User: My target is a HIT family protein from Schlegelella aquatica, and my binder is a 93-residue minibinder.

Target: MRLADCELCLQPGGLPVWEGAAWRIVRVADPSFPAFYRVISRAHHREWTDVPPGERRVGMALVEAVEEALRSLLPESKINLASFGNVVAHVHWHVMARFAWDSHFPQPLWGLAQREADEAHLESLVRLLPALDQAVRQAASQAVASSGA

Starting binder: SKRKLFMLQFEEDGKLVVLILVEKENEKGEKSYKITVFANGNLYKGEGSEKEVLDFVESIDFKGIDEEVQKEIKKKLKKYIEKKGDEYIYVYK

Computed backbone of the complex, before any changes:
Amino acid sequence: MRLADCELCLQPGGLPVWEGAAWRIVRVADPSFPAFYRVISRAHHREWTDVPPGERRVGMALVEAVEEALRSLLPESKINLASFGNVVAHVHWHVMARFAWDSHFPQPLWGLAQREADEAHLESLVRLLPALDQAVRQAASQAVASSGA
Amino acid sequence: SKRKLFMLQFEEDGKLVVLILVEKENEKGEKSYKITVFANGNLYKGEGSEKEVLDFVESIDFKGIDEEVQKEIKKKLKKYIEKKGDEYIYVYK
């Protein structure tokens, strides 16, 4: 099901990283938080429990796979997991690596900026994006094979 | 001073390109920029006025990238810098 006025029905929601039967994974272009992924339902569902139970199980396995991929390459990060939908009422999970040096830590992303993030740390993170994306692709494919086959 | 951050990311010929642009505005309203471009494992950094940053992008020799692909990358980067993209606030929606 697709809605004509839903941003996540019309657009990918970020740079495409992986796509499966019921879910897609993208990376968000946020200069403050380069290691920021979304697990997005392909069909339009307003609420998490509107997603069929079998698809929900796969969706959560994908969220976990993204976290594990991020932790493997970014062991010093604190992972944030969140799902909202107040602006775009289409099921999506945010999975992102946070750091004590980032601009907002320990505040949520929508909170007050606490500092200017260190440029060297941001650059190091940007250099890792190809490896992060590949680790996410591999983990997502593995999770689907393990849960749905 | 006032500070704005912009980010563009795309793939060209299977290679990830990331642009980070930092705009600062002094108390006189004059704008200056810091630019970082990541492509094919390398970072390229520049700073100055908008014109100087556009000239910097044109001057880059992207290591390990074919000349034709470099031209497409530069075209996309310059277009984004000139328009500053759409104002897109990723509110965690």
């Amino acid at each position: 099901m697709r809605l004509a006025d839903c941003e996540l029905c019309l657009q990918p929601g970020g740079l495409p990283v992986w796509e499966g039967a019921a879910w897609r994974i993208v990376r968000v272009a946020d200069p403050s938080f380069p290691a920021f992924y979304r697990v997005i339902s392909r069909a339009h569902h307003r609420e998490w429990t509107d997603v069929p139970p079998g698809e929900r199980r796969v969706g959560m396995a994908l969220v976990e796979a993204v976290e594990e991929a991020l932790r493997s390459l970014l062991p010093e990060s604190k992972i944030n997991l969140a799902s909202f939908g107040n602006v775009v009422a289409h099921v999506h999970w945010h999975v992102m690596a946070r750091f004590a040096w980032d601009s907002h830590f320990p505040q949520p992303l929508w909170g007050l900026a606490q500092r200017e993030a260190d440029e060297a740390h941001l650059e190091s993170l940007v250099r890792l994006l190809p490896a992060l994306d590949q680790a996410v692709r591999q983990a997502a494919s593995q999770a689907v094979a393990s849960s749905g086959a | 001073s006032k500070r704005k951050l912009f980010m563009l990311q795309f793939e060209e010929d299977g290679k990830l390109v990331v642009l980070i642009l930092v705009e600062k505005e002094n108390e006189k309203g004059e704008k200056s920029y810091k630019i970082t471009v990541f492509a094919n494992g390398n970072l390229y950094k520049g700073e100055g006025s908008e014109k100087e940053v556009l000239d910097f992008v044109e001057s880059i020799d992207f290591k390990g990238i074919d000349e034709e692909v470099q031209k497409e990358i530069k075209k996309k980067l310059k277009k984004y810098i000139e328009k500053k993209g759409d104002e897109y606030i990723y509110v965690y929606k």

What is the site like?

Model: Binder strands lie against the target's helical stretch from E119 to P130, nearby E116, and the R27 to P31 segment. The binder's tail reaches toward target V87 and L109. All structures and outcomes here are computed, so the verdicts reflect predictions rather than measured affinities.

User: Taking that binder as the template, what does L5F/M7E/K93I do?

Model: It is predicted to bind far more weakly. In the template, binder L5 and M7 rest against target P31, and binder K93 forms a salt bridge with target E7. The variant has no reliable pose. Putting a charge on a nonpolar contact and removing the bridge could both hurt, but their effects cannot be separated.

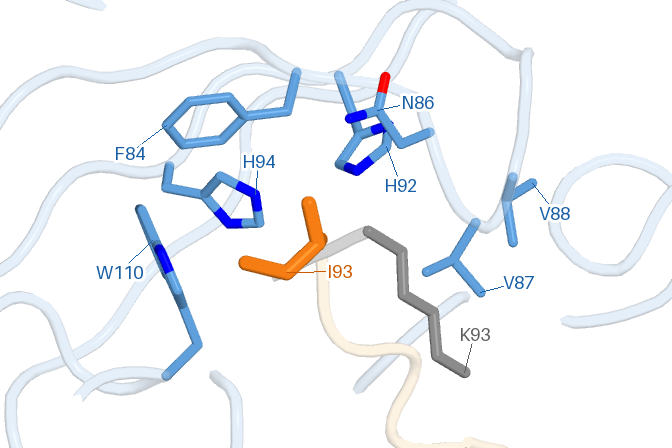
K93I near target V87, V88 and H92, with the old side chain gray, the new one orange and target residues blue. In every panel, a dashed line is a polar contact in that particular model; a bond that most other predictions lack is treated as absent in the text.

User: What about V18I/F38Y/K93E?

Model: Computed binding drops sharply. Binder I18 adds contact with target L129, but Y38 loses target R127. Binder E93 gives up the bridge to target E7 and hydrogen-bonds to the backbone of target N86 and V87. The charge reversal is a plausible cost, though this trial does not isolate it.

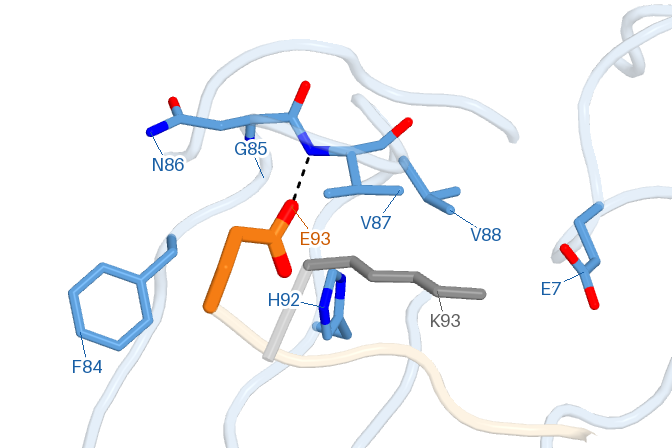
K93E with target E7 and the F84 to V88 stretch.

User: And K34Y alone?

Model: This mutation is predicted to diminish binding greatly. Binder K34, on the third strand, pairs with target E119, and with tyrosine no dependable pose emerges. The site probably needs that positive charge, although the ring may also fit poorly.

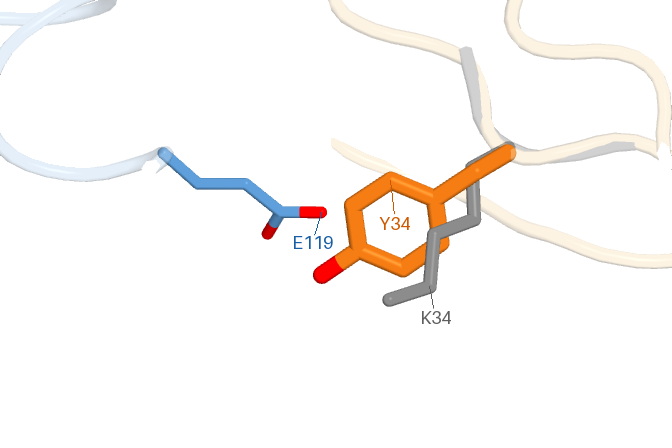
K34Y beside target E119, with the variant laid onto the template's pose.

User: How does R3Y/Q9P/K93N fare?

Model: Predicted binding is much weaker, and the placement becomes uncertain. The mutations remove binder R3's bridge to target E116, Q9's hydrogen bonds to target R27, and K93's bridge to target E7. Proline may also disturb the first strand. Any of these could contribute.

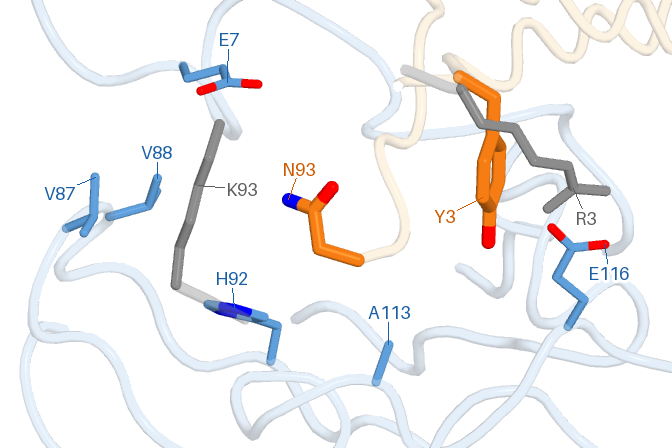
K93N and R3Y, overlaid on the template's pose, with target E7, V87 and E116.

User: What happens with E11W?

Model: Computed binding stays about the same. Binder E11 only grazes target R137, while tryptophan leans on target L15. That contact brings no clear benefit, suggesting a peripheral position. The template keeps glutamate.

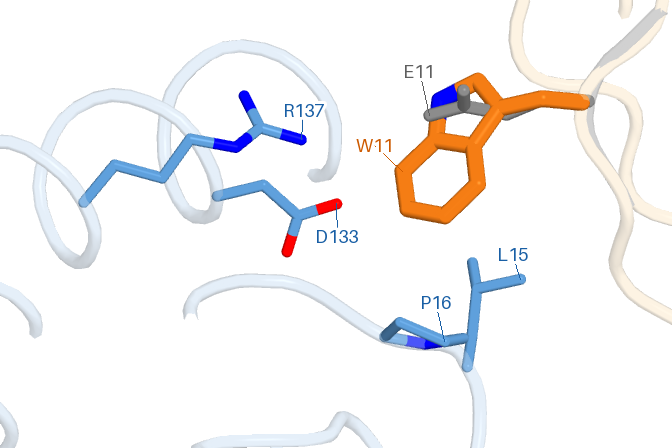
E11W among target L15, P16, D133 and R137.

User: What does E11L/K24R/I89S do?

Model: It is predicted to bind more tightly and becomes the template. Binder K24 had no persistent partner, whereas R24 forms a salt bridge with target E116. Binder L11 just brushes target L15, and position 89 stays uninvolved. Arginine's reach and broad charged tip offer a likely explanation, but the gain belongs to the combination.

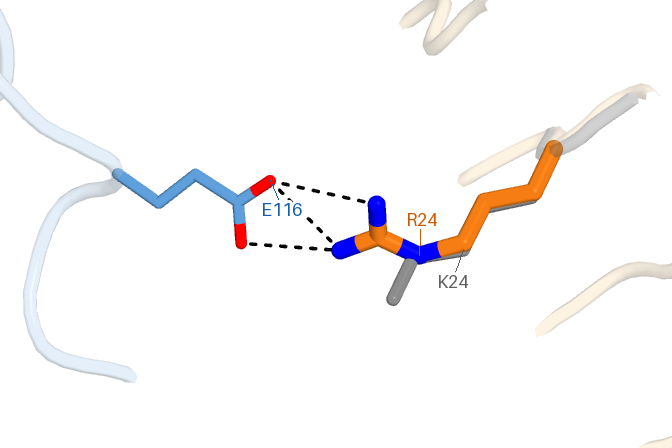
K24R beside target E116.

User: And K34H/V91Y/K93S?

Model: Computed binding falls steeply, with no trustworthy pose. Histidine is shorter than lysine and mostly neutral, so it is a poor substitute for binder K34 opposite target E119. That agrees with K34Y. However, the tail changes too: binder K93 had touched target V87, while V91 had no regular partner.

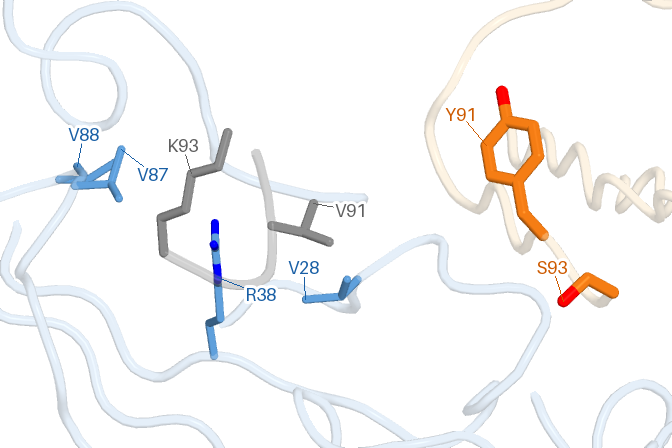
K93S and V91Y, superposed on the template's pose, with target V28, R38, V87 and V88.

User: How about F38L?

Model: This is predicted to boost binding, and the template takes it on. Binder F38 lay against target V126, R127 and P130, and leucine keeps V126 and P130. Elsewhere, binder R3 trades its bridge to target E116 for one to E119 and hydrogen-bonds to the backbone of target A117. Binder I20 reaches target P31, while binder G41 loses a hydrogen bond to target R127. The smaller nonpolar side chain may let the sheet settle more favorably.

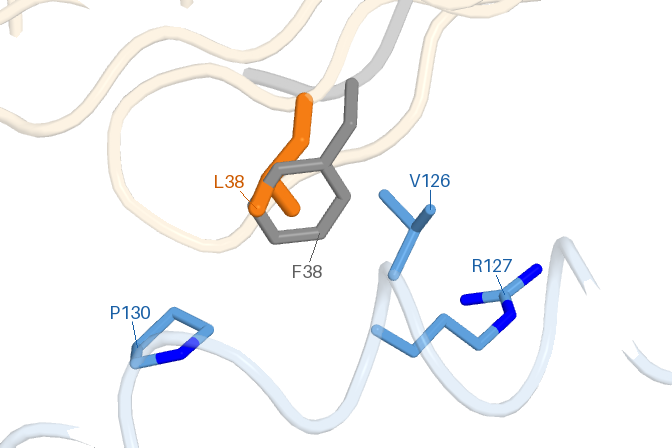
F38L against target V126, R127 and P130.

User: What comes of L16I/R24N/Y92I?

Model: The variant is predicted to bind much more weakly. Binder I16 still meets target P130. Binder Y92 had touched target W110 and hydrogen-bonded to the L109 backbone, whereas isoleucine nestles among target F36, F84, H94 and L109. Binder N24 loses arginine's bridges to target E116 and E119, which may outweigh the new nonpolar contacts.

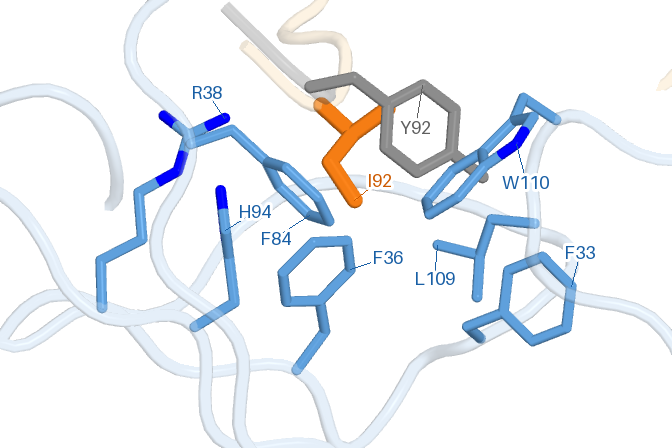
Y92I with target F36, F84, H94, L109 and W110.

User: And L38P?

Model: Computed binding goes down a long way. Leucine covered target V126 and P130, but proline only skims V126. Binder M7 also loses target A29 and D30, and binder Q9 loses its bond to the target R27 backbone. Proline lacks a backbone NH and probably distorts the third strand, so shrinking this side chain is not enough in itself.

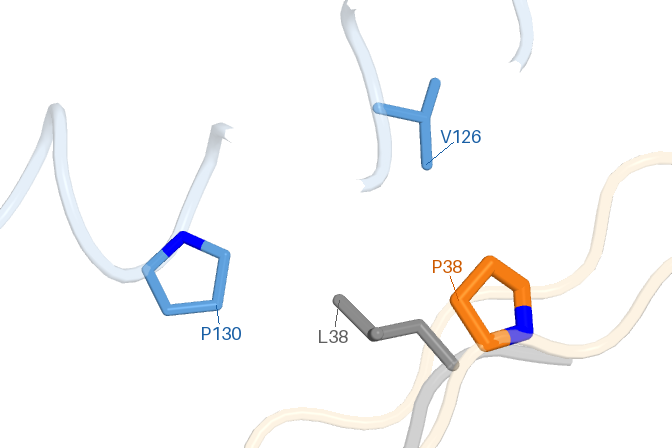
L38P beside target V126 and P130.

User: What does I20L/K79D/Y92K give?

Model: Computed binding goes up, and all three mutations enter the template. Binder position 20 exchanges target P31 for L122 while keeping V126, and binder M7 gains target P34. Binder D79 makes no lasting contact. K92 gives up tyrosine's contacts and only brushes target L109, while binder L38 loses target V126. Leucine at 20 may suit the helix better, but the contacts do not clearly explain the gain.

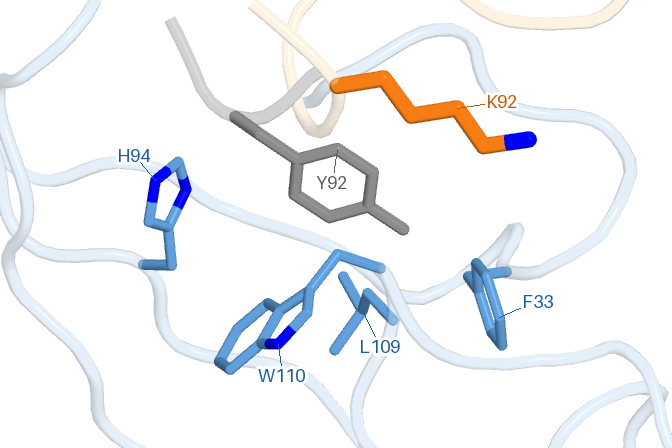
Y92K near target F33, H94, L109 and W110.

User: What about Q9P/R24K/Y90F?

Model: Together they are predicted to diminish binding. Binder P9 still touches target L15 and A29 but cannot make glutamine's hydrogen bonds to target R27. Binder K24 keeps the bridge to target E119 and loses E116, and F90 loses tyrosine's contact with target G13. The missing polar contacts are plausible causes.

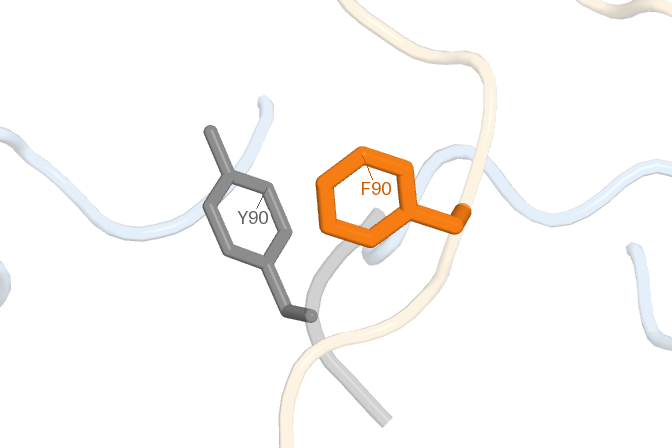
Y90F, with the old binder laid onto the new pose and no target residue near enough to draw.

User: How does R3A/Q9Y/Y90L turn out?

Model: It is predicted to bind far more weakly. Binder A3 cannot keep arginine's bridges to target E116 and E119. Binder Y9 hydrogen-bonds to the backbone of target L15 and R27 to A29, but loses glutamine's other bond to R27. Binder L90 leaves target G13 and grazes V28 to D30. The new bonds apparently fail to offset the losses.

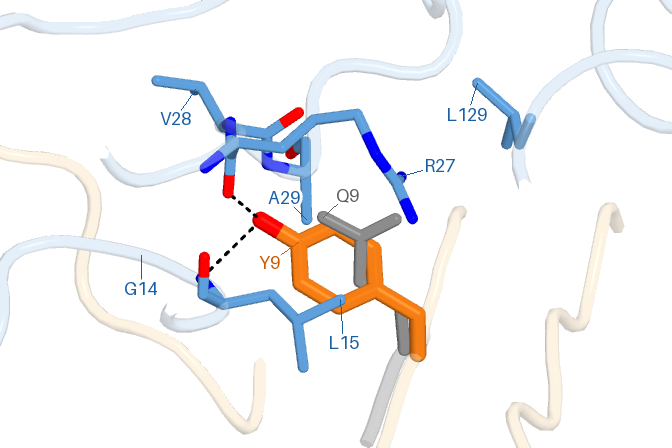
Q9Y with target L15, R27, V28 and A29.

User: And R3K/M7S/L20F?

Model: Computed binding takes a large fall. Binder K3 retains the bridge to target E119 but loses the one to E116. Binder S7 touches only target P31, where methionine also covered A29, D30 and P34. Binder F20 adds target P31, and Q9 loses its bond to the target R27 backbone. Serine may be too small here, though the other mutations could share the cost.

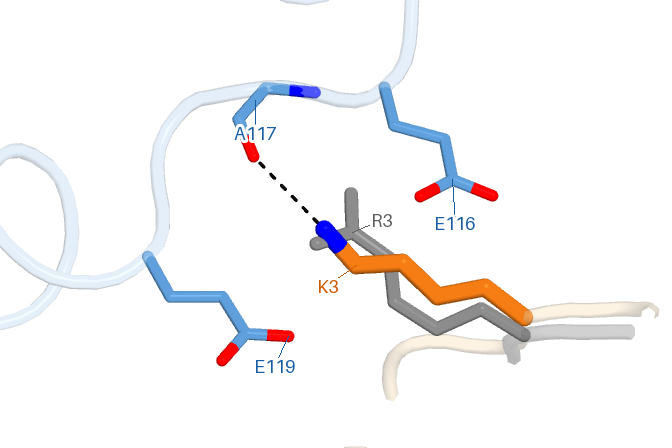
R3K with target E116, A117 and E119.

User: What is the result of Q9K/V22G/K92F?

Model: Predicted binding weakens greatly, and no convincing pose remains. Lysine at binder position 9 would bring a positive charge near target R27. Glycine removes the side chain with which binder V22 met target E119 and may loosen the second strand. Binder K92 had little contact to lose, and phenylalanine's effect is unknown.

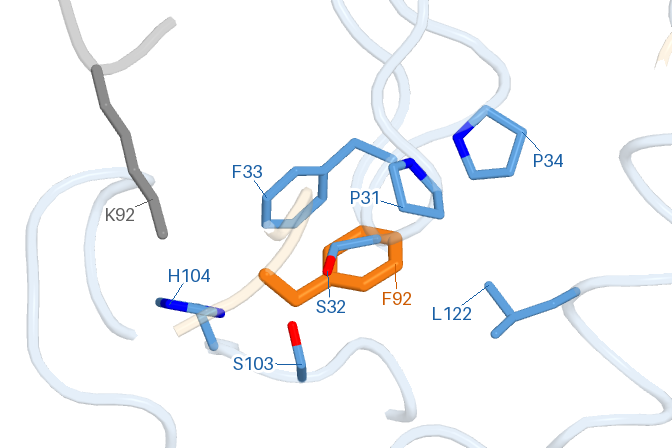
K92F, laid onto the template's pose, with target P31 to P34, H104 and L122.

User: What about E87R?

Model: Computed binding is essentially unchanged, so the template stands. Neither side chain at this binder loop position engages the target consistently, although binder L43 regains target E123. Added positive charge seems to do little without a partner.

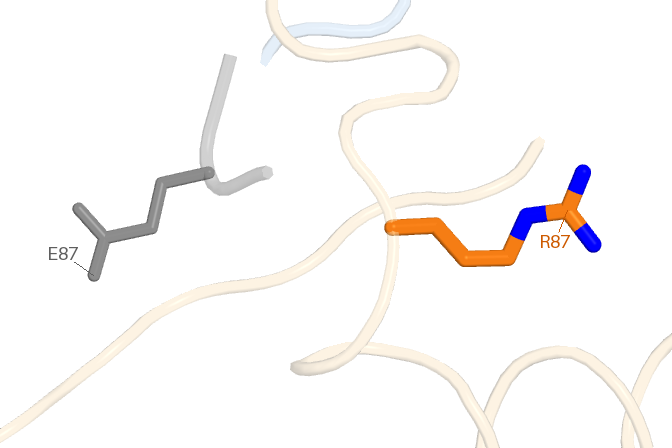
E87R, with the old binder placed on the new pose and no target residue close enough to show.

User: Which design is best overall, and what does this target want?

Model: The best carries E11L/I20L/K24R/F38L/K79D/I89S/Y92K. It is predicted to bind far more tightly than the starting binder, with a confidently modelled interface.

Final binder: SKRKLFMLQFLEDGKLVVLLLVERENEKGEKSYKITVLANGNLYKGEGSEKEVLDFVESIDFKGIDEEVQKEIKKKLKDYIEKKGDEYSYVKK

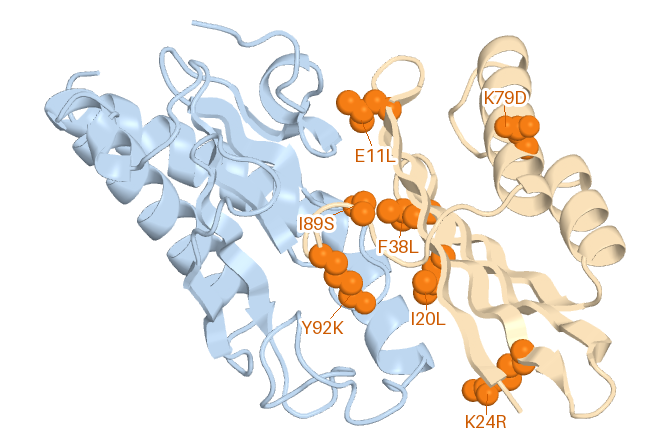
The final complex, with the target pale blue, the binder pale orange and side chains that differ from the start as orange spheres.

The predictions favor long, positive side chains facing the target's glutamates: binder R3 and R24 at E116 and E119, K34 at E119, K45 at E123, and K93 at E7. Of these, only K34 is tested alone.

They also favor medium-sized nonpolar residues at binder positions 16, 18, 20 and 38, against target L122, V126, L129 and P130. Leucine at 38 is the one gain traced to a single mutation. On the first strand, binder L5 and M7 cover the target loop around P31, while Q9 supplies a neutral hydrogen-bonding partner for target R27. Binder positions 11 and 87 appear tolerant.

The predictions argue against proline in the contacting strands and against removing the charges that face the glutamates. With less certainty, they also disfavor small or acidic replacements for binder M7.